# Mutating a nanobody against a HalOD1 domain

The target is a HalOD1 output domain-containing protein from Haloprofundus.

Target sequence: MGCSQREFRRSQERALVVDVVEAVESVSGFEQSELPPLYETVDMEAVENAVRSGSGVVVGFEYSGHTVTVVDNSRLIVEPLERSE

Starting nanobody, numbered sequentially along the chain: QVQLQESGGGLVQAGGSLTLSCAVSGLTFSTYAFGWFRQAPGKEREFVAAIFVKNGRTYYTDSVKGRFTISRDNAKNTVFLQMNSLKPEDTAVYYCAAQRPSSHVFLLHWPTFDYWGQGTQVTVSS

Predicted starting complex, target first:
Amino acid sequence: MGCSQREFRRSQERALVVDVVEAVESVSGFEQSELPPLYETVDMEAVENAVRSGSGVVVGFEYSGHTVTVVDNSRLIVEPLERSE
Amino acid sequence: QVQLQESGGGLVQAGGSLTLSCAVSGLTFSTYAFGWFRQAPGKEREFVAAIFVKNGRTYYTDSVKGRFTISRDNAKNTVFLQMNSLKPEDTAVYYCAAQRPSSHVFLLHWPTFDYWGQGTQVTVSS
């Protein structure tokens, strides 16, 4: 089933941190205050630098039980992190 | 010696299809992520598609999403790029590349790939 992921457009006028947290809130159903602090699990400055390093760049990382992928600095893909048996 | 060898390039009319192959040797295929990159004359090498062999996840740049499909054959240590609905803008040299991904973070950008093929030309005429 290919229904577990969600895609979000990135505003680019806001910090990537904001877009990531909002996307994960949307997928998980948790309020922002219920999510772990993003900066404690991911070096977002390094992620933002990587995203801006060229066109067509894709950066992925784990946050709050999800894989978050930034594609072309224009889309976020949020997928539940699943473990095989 | 790690070797990546592309094949399947050629001349095709707009709207046509091509399948590129990348034969891989000298590494443990299952632990790598493989990508296709392309470089048009006068432009920088850009990401097209990638596949993570371990979990089968795929990623595509926006301009090819829905038209190109990356896949692999673990038994043959081969990565494929099926290119459909080709446009003149897809004209480029296509490169296969490999990286060993981190367990928690990855970056699909050409400087982070360790091994590269020699490239295969794809030309799409209008």

All structures and outcomes here are predicted by a model, not measured in experiments.

## Y59Q, H104R, F106M and L108W

The binder's Tyr59, in CDR2, rests against target Val58 and Thr69. In CDR3, His104, Phe106 and Leu108 form backbone hydrogen bonds with target Glu62, Gly60 and Val58, respectively. Is replacing all four predicted to strengthen or weaken the complex?

It is predicted to weaken it. The mutant cannot be placed reliably on the target, so the cause is unclear. The starting design remains the running best.

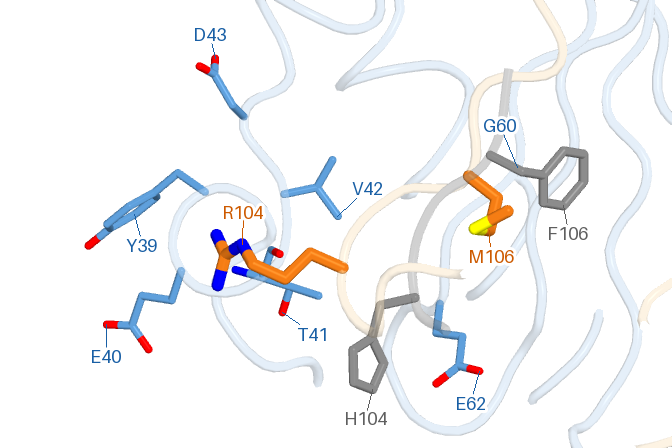
H104R and F106M near target Asp43, Gly60 and Glu62, with old side chains gray, new ones orange and target residues blue. The close-ups each come from a single predicted structure, whose polar contacts are dashed; the text goes by what most predictions agree on, which may be fewer bonds.

## Y59I, F106Y, L107T and L108E

Binder Tyr59, Phe106 and Leu108 line the target strand around Val58 and Gly60, while Leu107 touches target Ala50 and Val59. Should this mutant be considered a downgrade from the running best?

Yes, a predicted downgrade, with no dependable pose. Polar threonine and charged glutamate may suit this nonpolar surface poorly, though neither is tested alone.

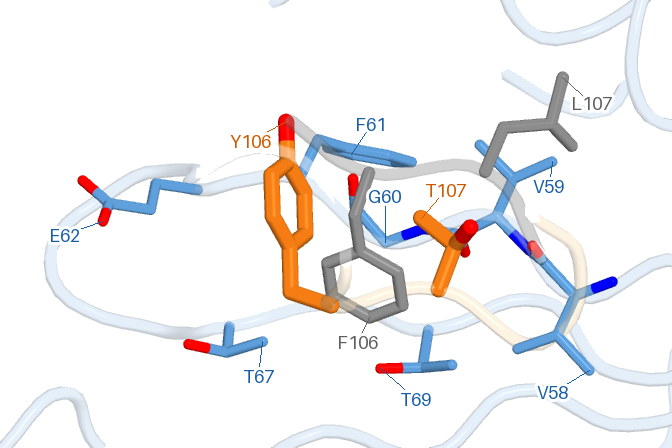
F106Y and L107T, overlaid on the earlier pose, near target Val58, Val59 and Gly60.

## V105F and F106W

In CDR3, Val105 touches target Phe61, and Phe106 lies over target Gly60. Would you expect larger side chains here to destabilise the complex?

No, the complex is predicted to be stabilised, and this becomes the running best. Phe105 reaches target Ala46, Val47 and Val59. Trp106 keeps the backbone bond to Gly60 and adds contact with target Thr67, to which binder Arg57 now hydrogen-bonds. Burying more nonpolar surface may explain the gain, but the two mutations' shares are unknown.

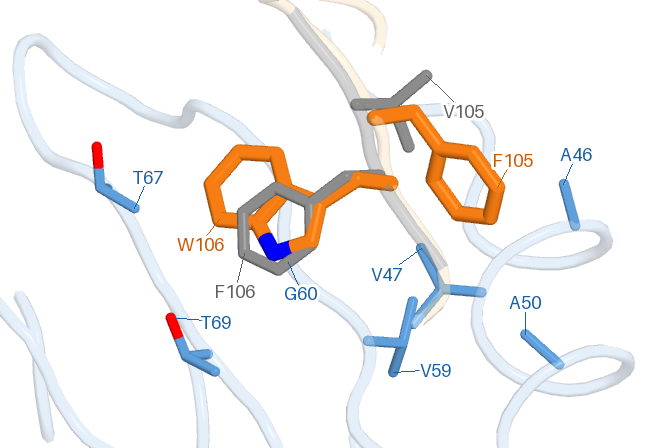
V105F and F106W near target Ala46, Val47, Val59, Gly60 and Thr67.

## R57N, L107V, L108I and H109I

The binder's Arg57, in CDR2, forms a salt bridge with target Glu79. Leu107, Leu108 and His109 touch target Ala50, Val58 and Val57, respectively. Are these mutations worth making?

Probably not; binding is predicted to fall sharply, and the pose becomes uncertain. Asparagine cannot form the salt bridge, and three adjacent β-branched residues may fit the loop badly.

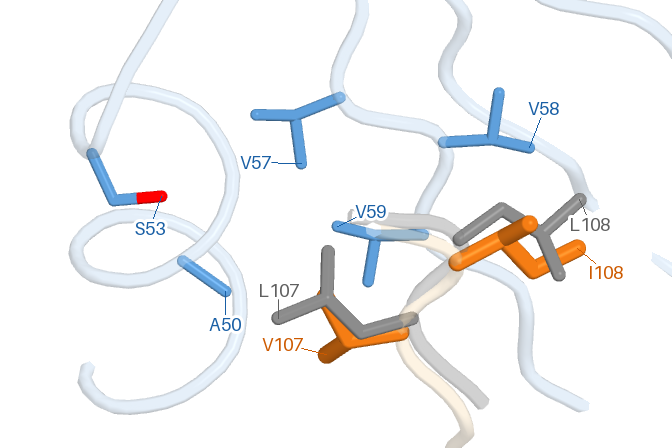
L107V and L108I near target Ala50, Val57, Val58 and Val59.

## H104K

Binder His104 hydrogen-bonds to target Glu62 through both backbone and side chain. Does lysine here do anything to binding?

Not really; it is predicted to be neutral, and the running best keeps histidine. The backbone bond survives while the side-chain bond disappears, suggesting that the latter contributes little. Lysine forms no salt bridge with the glutamate.

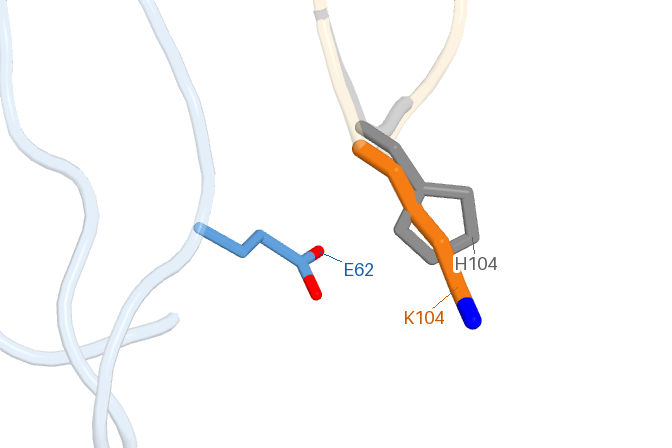
H104K beside target Glu62.

## R57H, Y59T, H104N and L108M

Binder Arg57 and Tyr59 hydrogen-bond to target Thr67 and Thr69, with Arg57 also pairing with Glu79. His104 and Leu108 hold the target strand at Glu62 and Val58. What is the expected outcome of replacing them?

Probably much diminished binding. No convincing pose emerges. The shorter CDR2 side chains may fall short of their partners, although the CDR3 mutations could also be responsible.

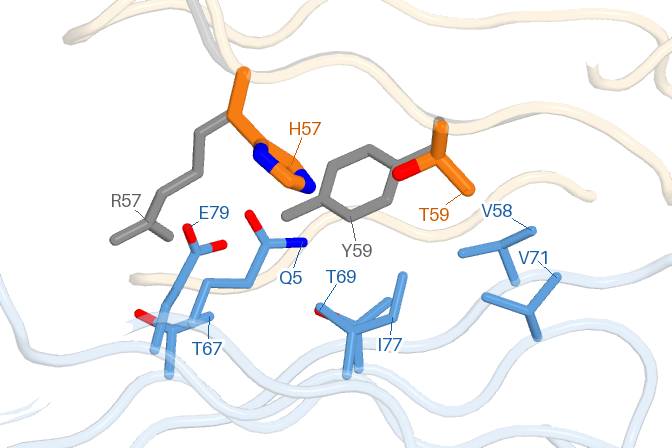
R57H and Y59T, overlaid on the earlier pose, near target Val58, Thr67, Thr69 and Glu79.

## H104F and L107F

Binder His104 bonds to target Glu62, and Leu107 sits against Ala50 on a target helix. Are two phenylalanines predicted to strengthen or weaken the complex?

They are predicted to weaken it greatly. Yet Phe104 keeps the backbone bond, and Phe107 touches target Ala50, Val57 and Val59, so the contacts do not explain the loss. One ring may be too bulky between helix and strand, or the other ill-suited to a charged neighbour.

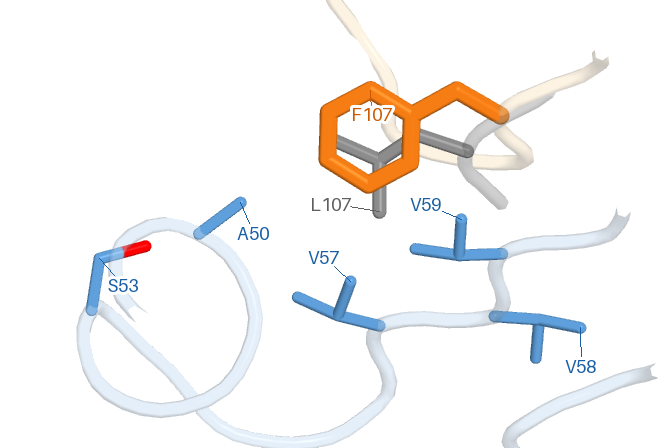
L107F near target Ala50, Val57 and Val59.

## R57Y, Y59N, H104L and L108Y

Binder Arg57 pairs with target Glu79, Tyr59 and Leu108 both touch target Val58, and His104 bonds to target Glu62. Is this mutant a downgrade from the running best?

Yes, a large predicted downgrade, and its position on the target is unresolved. Losing the salt bridge and disturbing the cover over Val58 are plausible causes that cannot be separated.

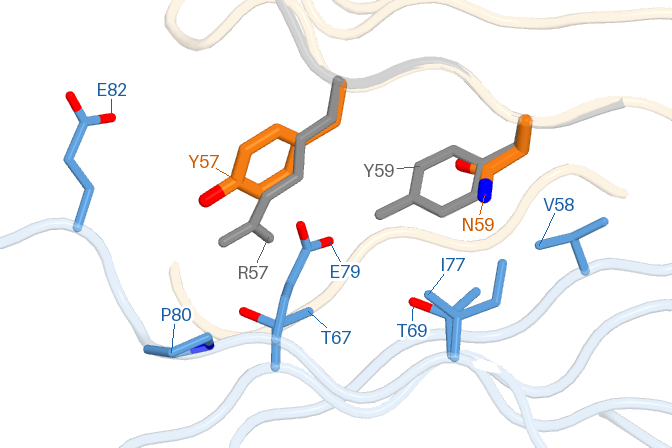
R57Y and Y59N, overlaid on the earlier pose, near target Val58, Thr69 and Glu79.

## L107I

In the running best, binder Leu107 touches target Ala50. Would you expect its isomer to destabilise the complex?

No, the model favors a more stable complex, and L107I is carried forward. Ile107 contacts target Val59 as well as Ala50. Branching closer to the backbone probably fits the space between helix and strand better without adding bulk.

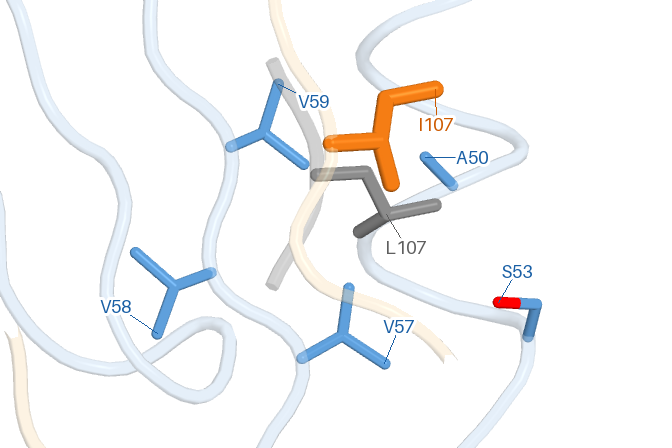
L107I near target Ala50 and Val59.

## N55R, Y59R, F105G and W106F

In CDR2, Asn55 makes no lasting target contact and Tyr59 touches target Thr69. In CDR3, Phe105 meets target Ala46, Val47 and Val59, while Trp106 covers Val58 through Gly60. Is this combination worth trying?

Probably not; a steep drop in binding is predicted. Arg55 only grazes the target's tail, Arg59 meets target Val58, and Phe106 keeps tryptophan's contacts. Gly105 merely brushes target Gly60 and Phe61, and the backbone bond from binder His104 to target Glu62 is lost. Removing the ring at 105 may both uncover the nonpolar patch and loosen the loop, though that mutation is not isolated.

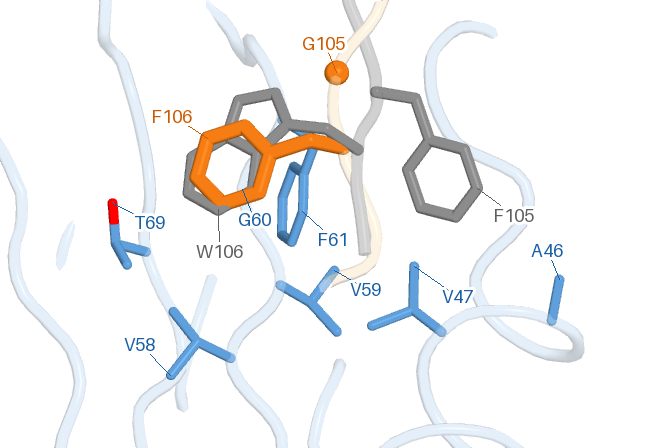
F105G and W106F near target Ala46, Val47, Val59, Gly60 and Phe61.

## L108N

Binder Leu108 lies against target Val58 and shares a backbone hydrogen bond with it. Does asparagine affect binding at all?

Yes, it is predicted to weaken it severely, leaving no trustworthy pose. Asparagine is similar in size and offers the same backbone groups, so the likely problem is a polar amide against a nonpolar valine.

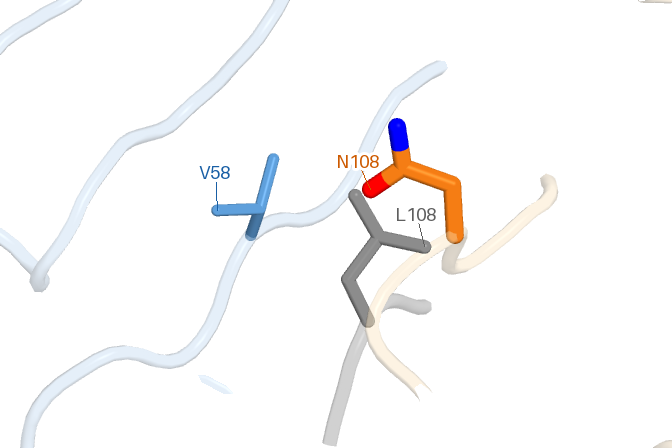
L108N beside target Val58.

## R100P, S102N, H104K and W106F

Arg100 and Ser102, in CDR3, have no persistent target partners. His104 bonds to target Glu62, and Trp106 spans target Val58 through Gly60. What binding outcome is expected?

Probably improved binding, and all four mutations enter the running best. Pro100 and Asn102 stay off the target, while Lys104 and Phe106 retain their backbone bonds. Binder Phe105 shifts from target Ala46 and Val59 toward Val42, and framework Thr61 gains a hydrogen bond to the backbone of target Gly56. Proline may steady the loop, but no single mutation can take the credit; H104K alone was predicted to be neutral.

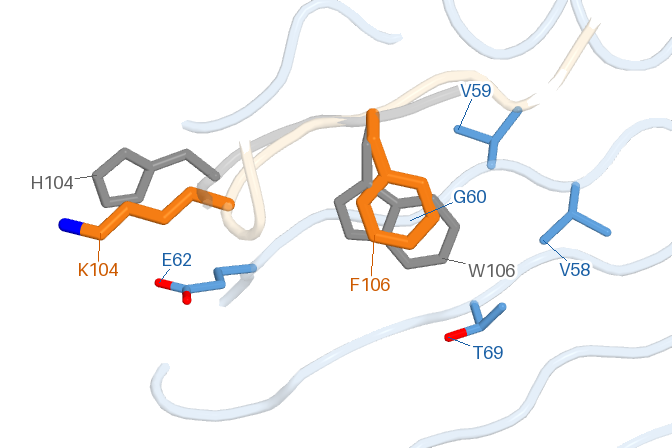
H104K and W106F near target Val59, Gly60 and Glu62.

## L108K

Binder Leu108 still covers target Val58. Is lysine predicted to strengthen or weaken the complex?

It is predicted to weaken it markedly, and the model finds no reliable placement. As with asparagine, a polar group probably suits this spot poorly, and lysine's hydrocarbon stem does not appear to compensate.

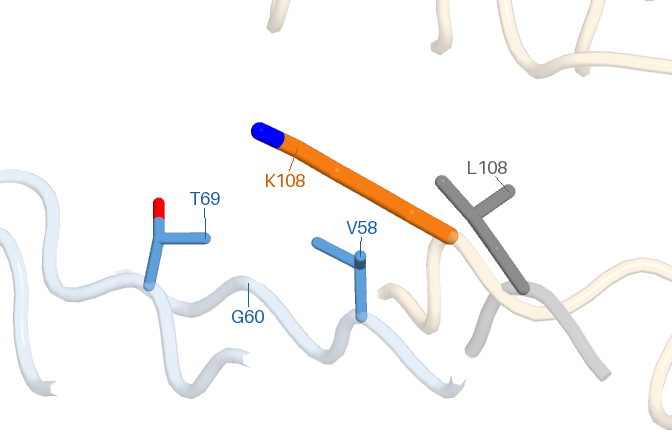
L108K near target Val58, Gly60 and Thr69.

## F34I

Binder Phe34, in CDR1, makes no consistent contact with the target. Should isoleucine be considered a downgrade?

No, the prediction is essentially a lateral move, and the running best keeps Phe34. Ile34 also stays clear of the target, which probably explains the indifference.

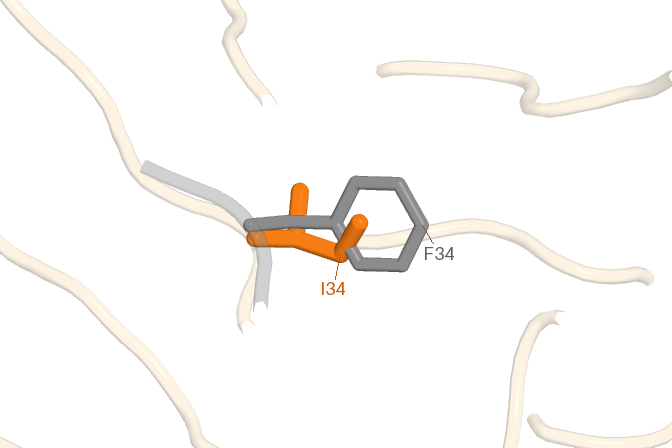
F34I, with no target residue close enough to be drawn.

## S103V, L108F, H109T and P111G

Within CDR3, Ser103 grazes target Glu62, Leu108 holds target Val58, and His109 hydrogen-bonds to target Ser53 while touching Val57. Pro111 has no regular target partner. Would you expect these mutations to destabilise the complex?

No, predicted stability stays about the same, and none is kept. Phe108 preserves leucine's contacts, consistent with a need for a nonpolar side chain. Thr109 only skims Val57, while Val103 and Gly111 stay off the target. Framework hydrogen bonds rearrange: Glu46 and Thr61 lose theirs to target Ser55 and Gly56, while Phe47 and Asp62 gain backbone bonds to target Gly56 and Asp72. Gains and losses may cancel.

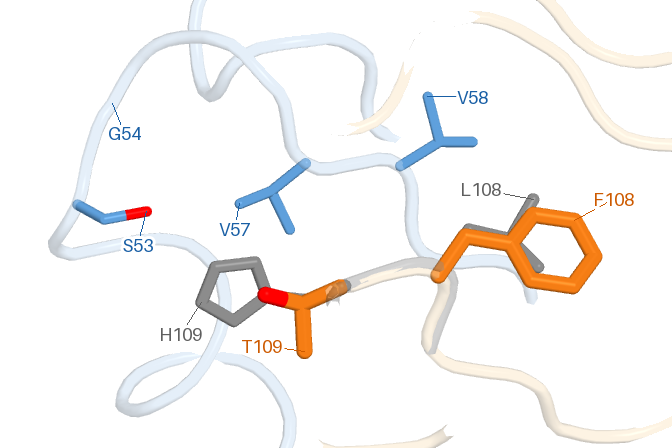
L108F and H109T near target Ser53, Val57 and Val58.

## F106L

Binder Phe106 lies across target Val59 and Gly60, with a backbone bond to the glycine. Is leucine worth it?

Probably not; binding is predicted to fall a long way, with no well-defined pose. Glycine has no side chain, so it leaves a flat surface that the rings of phenylalanine and tryptophan likely cover better than branched leucine can.

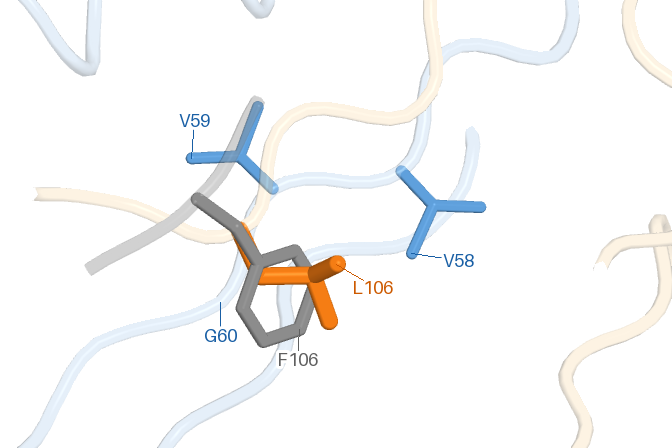
F106L near target Val58, Val59 and Gly60.

## F105H

Binder Phe105 nestles against target Val42 and Val47. Does histidine make any difference to binding?

Yes, it is predicted to weaken it. His105 keeps only Val47, and framework Glu46 and Thr61 lose their bonds to target Ser55 and Gly56. The smaller, more polar ring probably fills this patch less well.

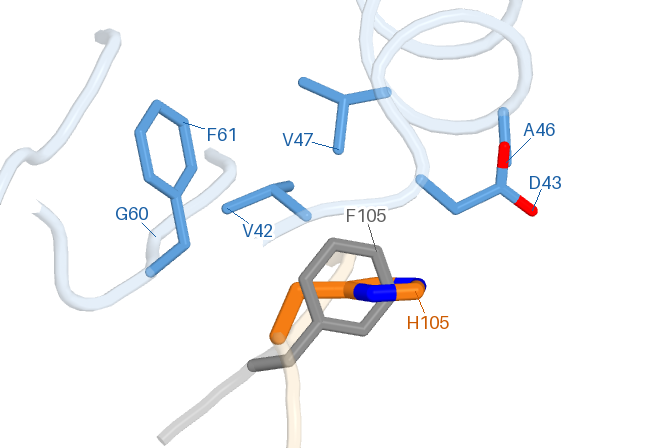
F105H near target Val42, Ala46 and Val47.

## What the predictions favor

The best design overall carries R100P, S102N, H104K, V105F and L107I, with position 106 back to phenylalanine. It has a confidently modelled interface and is predicted to bind far better than the start.

Final sequence: QVQLQESGGGLVQAGGSLTLSCAVSGLTFSTYAFGWFRQAPGKEREFVAAIFVKNGRTYYTDSVKGRFTISRDNAKNTVFLQMNSLKPEDTAVYYCAAQPPNSKFFILHWPTFDYWGQGTQVTVSS

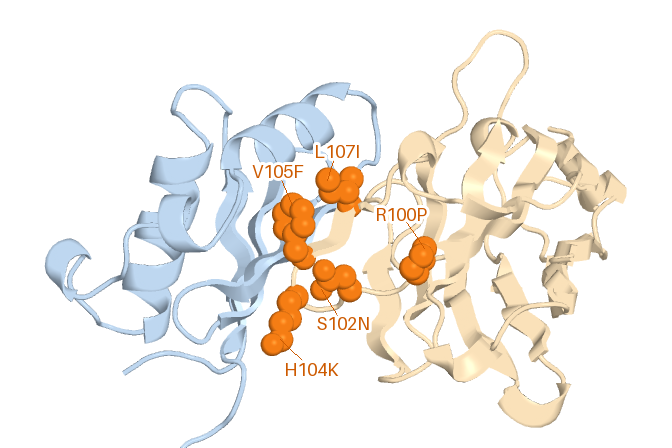
The final complex, with the target pale blue, the binder pale orange and side chains that differ from the start as orange spheres.

The predictions favor a CDR3 that runs along the target's strand, with binder positions 104, 106 and 108 bonding to the backbone of Glu62, Gly60 and Val58. Position 104 accepts histidine or lysine. Position 105 does best with phenylalanine against target Val42 and Val47, and 106 with phenylalanine or tryptophan over Gly60. Position 107 prefers isoleucine against target Ala50 and Val59. Position 108 wants a nonpolar partner for target Val58: leucine, or perhaps phenylalanine.

Around this core, binder His109 meets target Ser53 and Val57, Tyr59 covers target Val58 and Thr69, and Arg57 and Asp62 form salt bridges with target Glu79 and Arg75. Every mutant replacing Arg57 or Tyr59 fares worse, though always alongside other mutations.

The predictions argue most clearly against asparagine or lysine at binder position 108, leucine at 106 and histidine at 105. They also disfavor the pairing of phenylalanines at 104 and 107.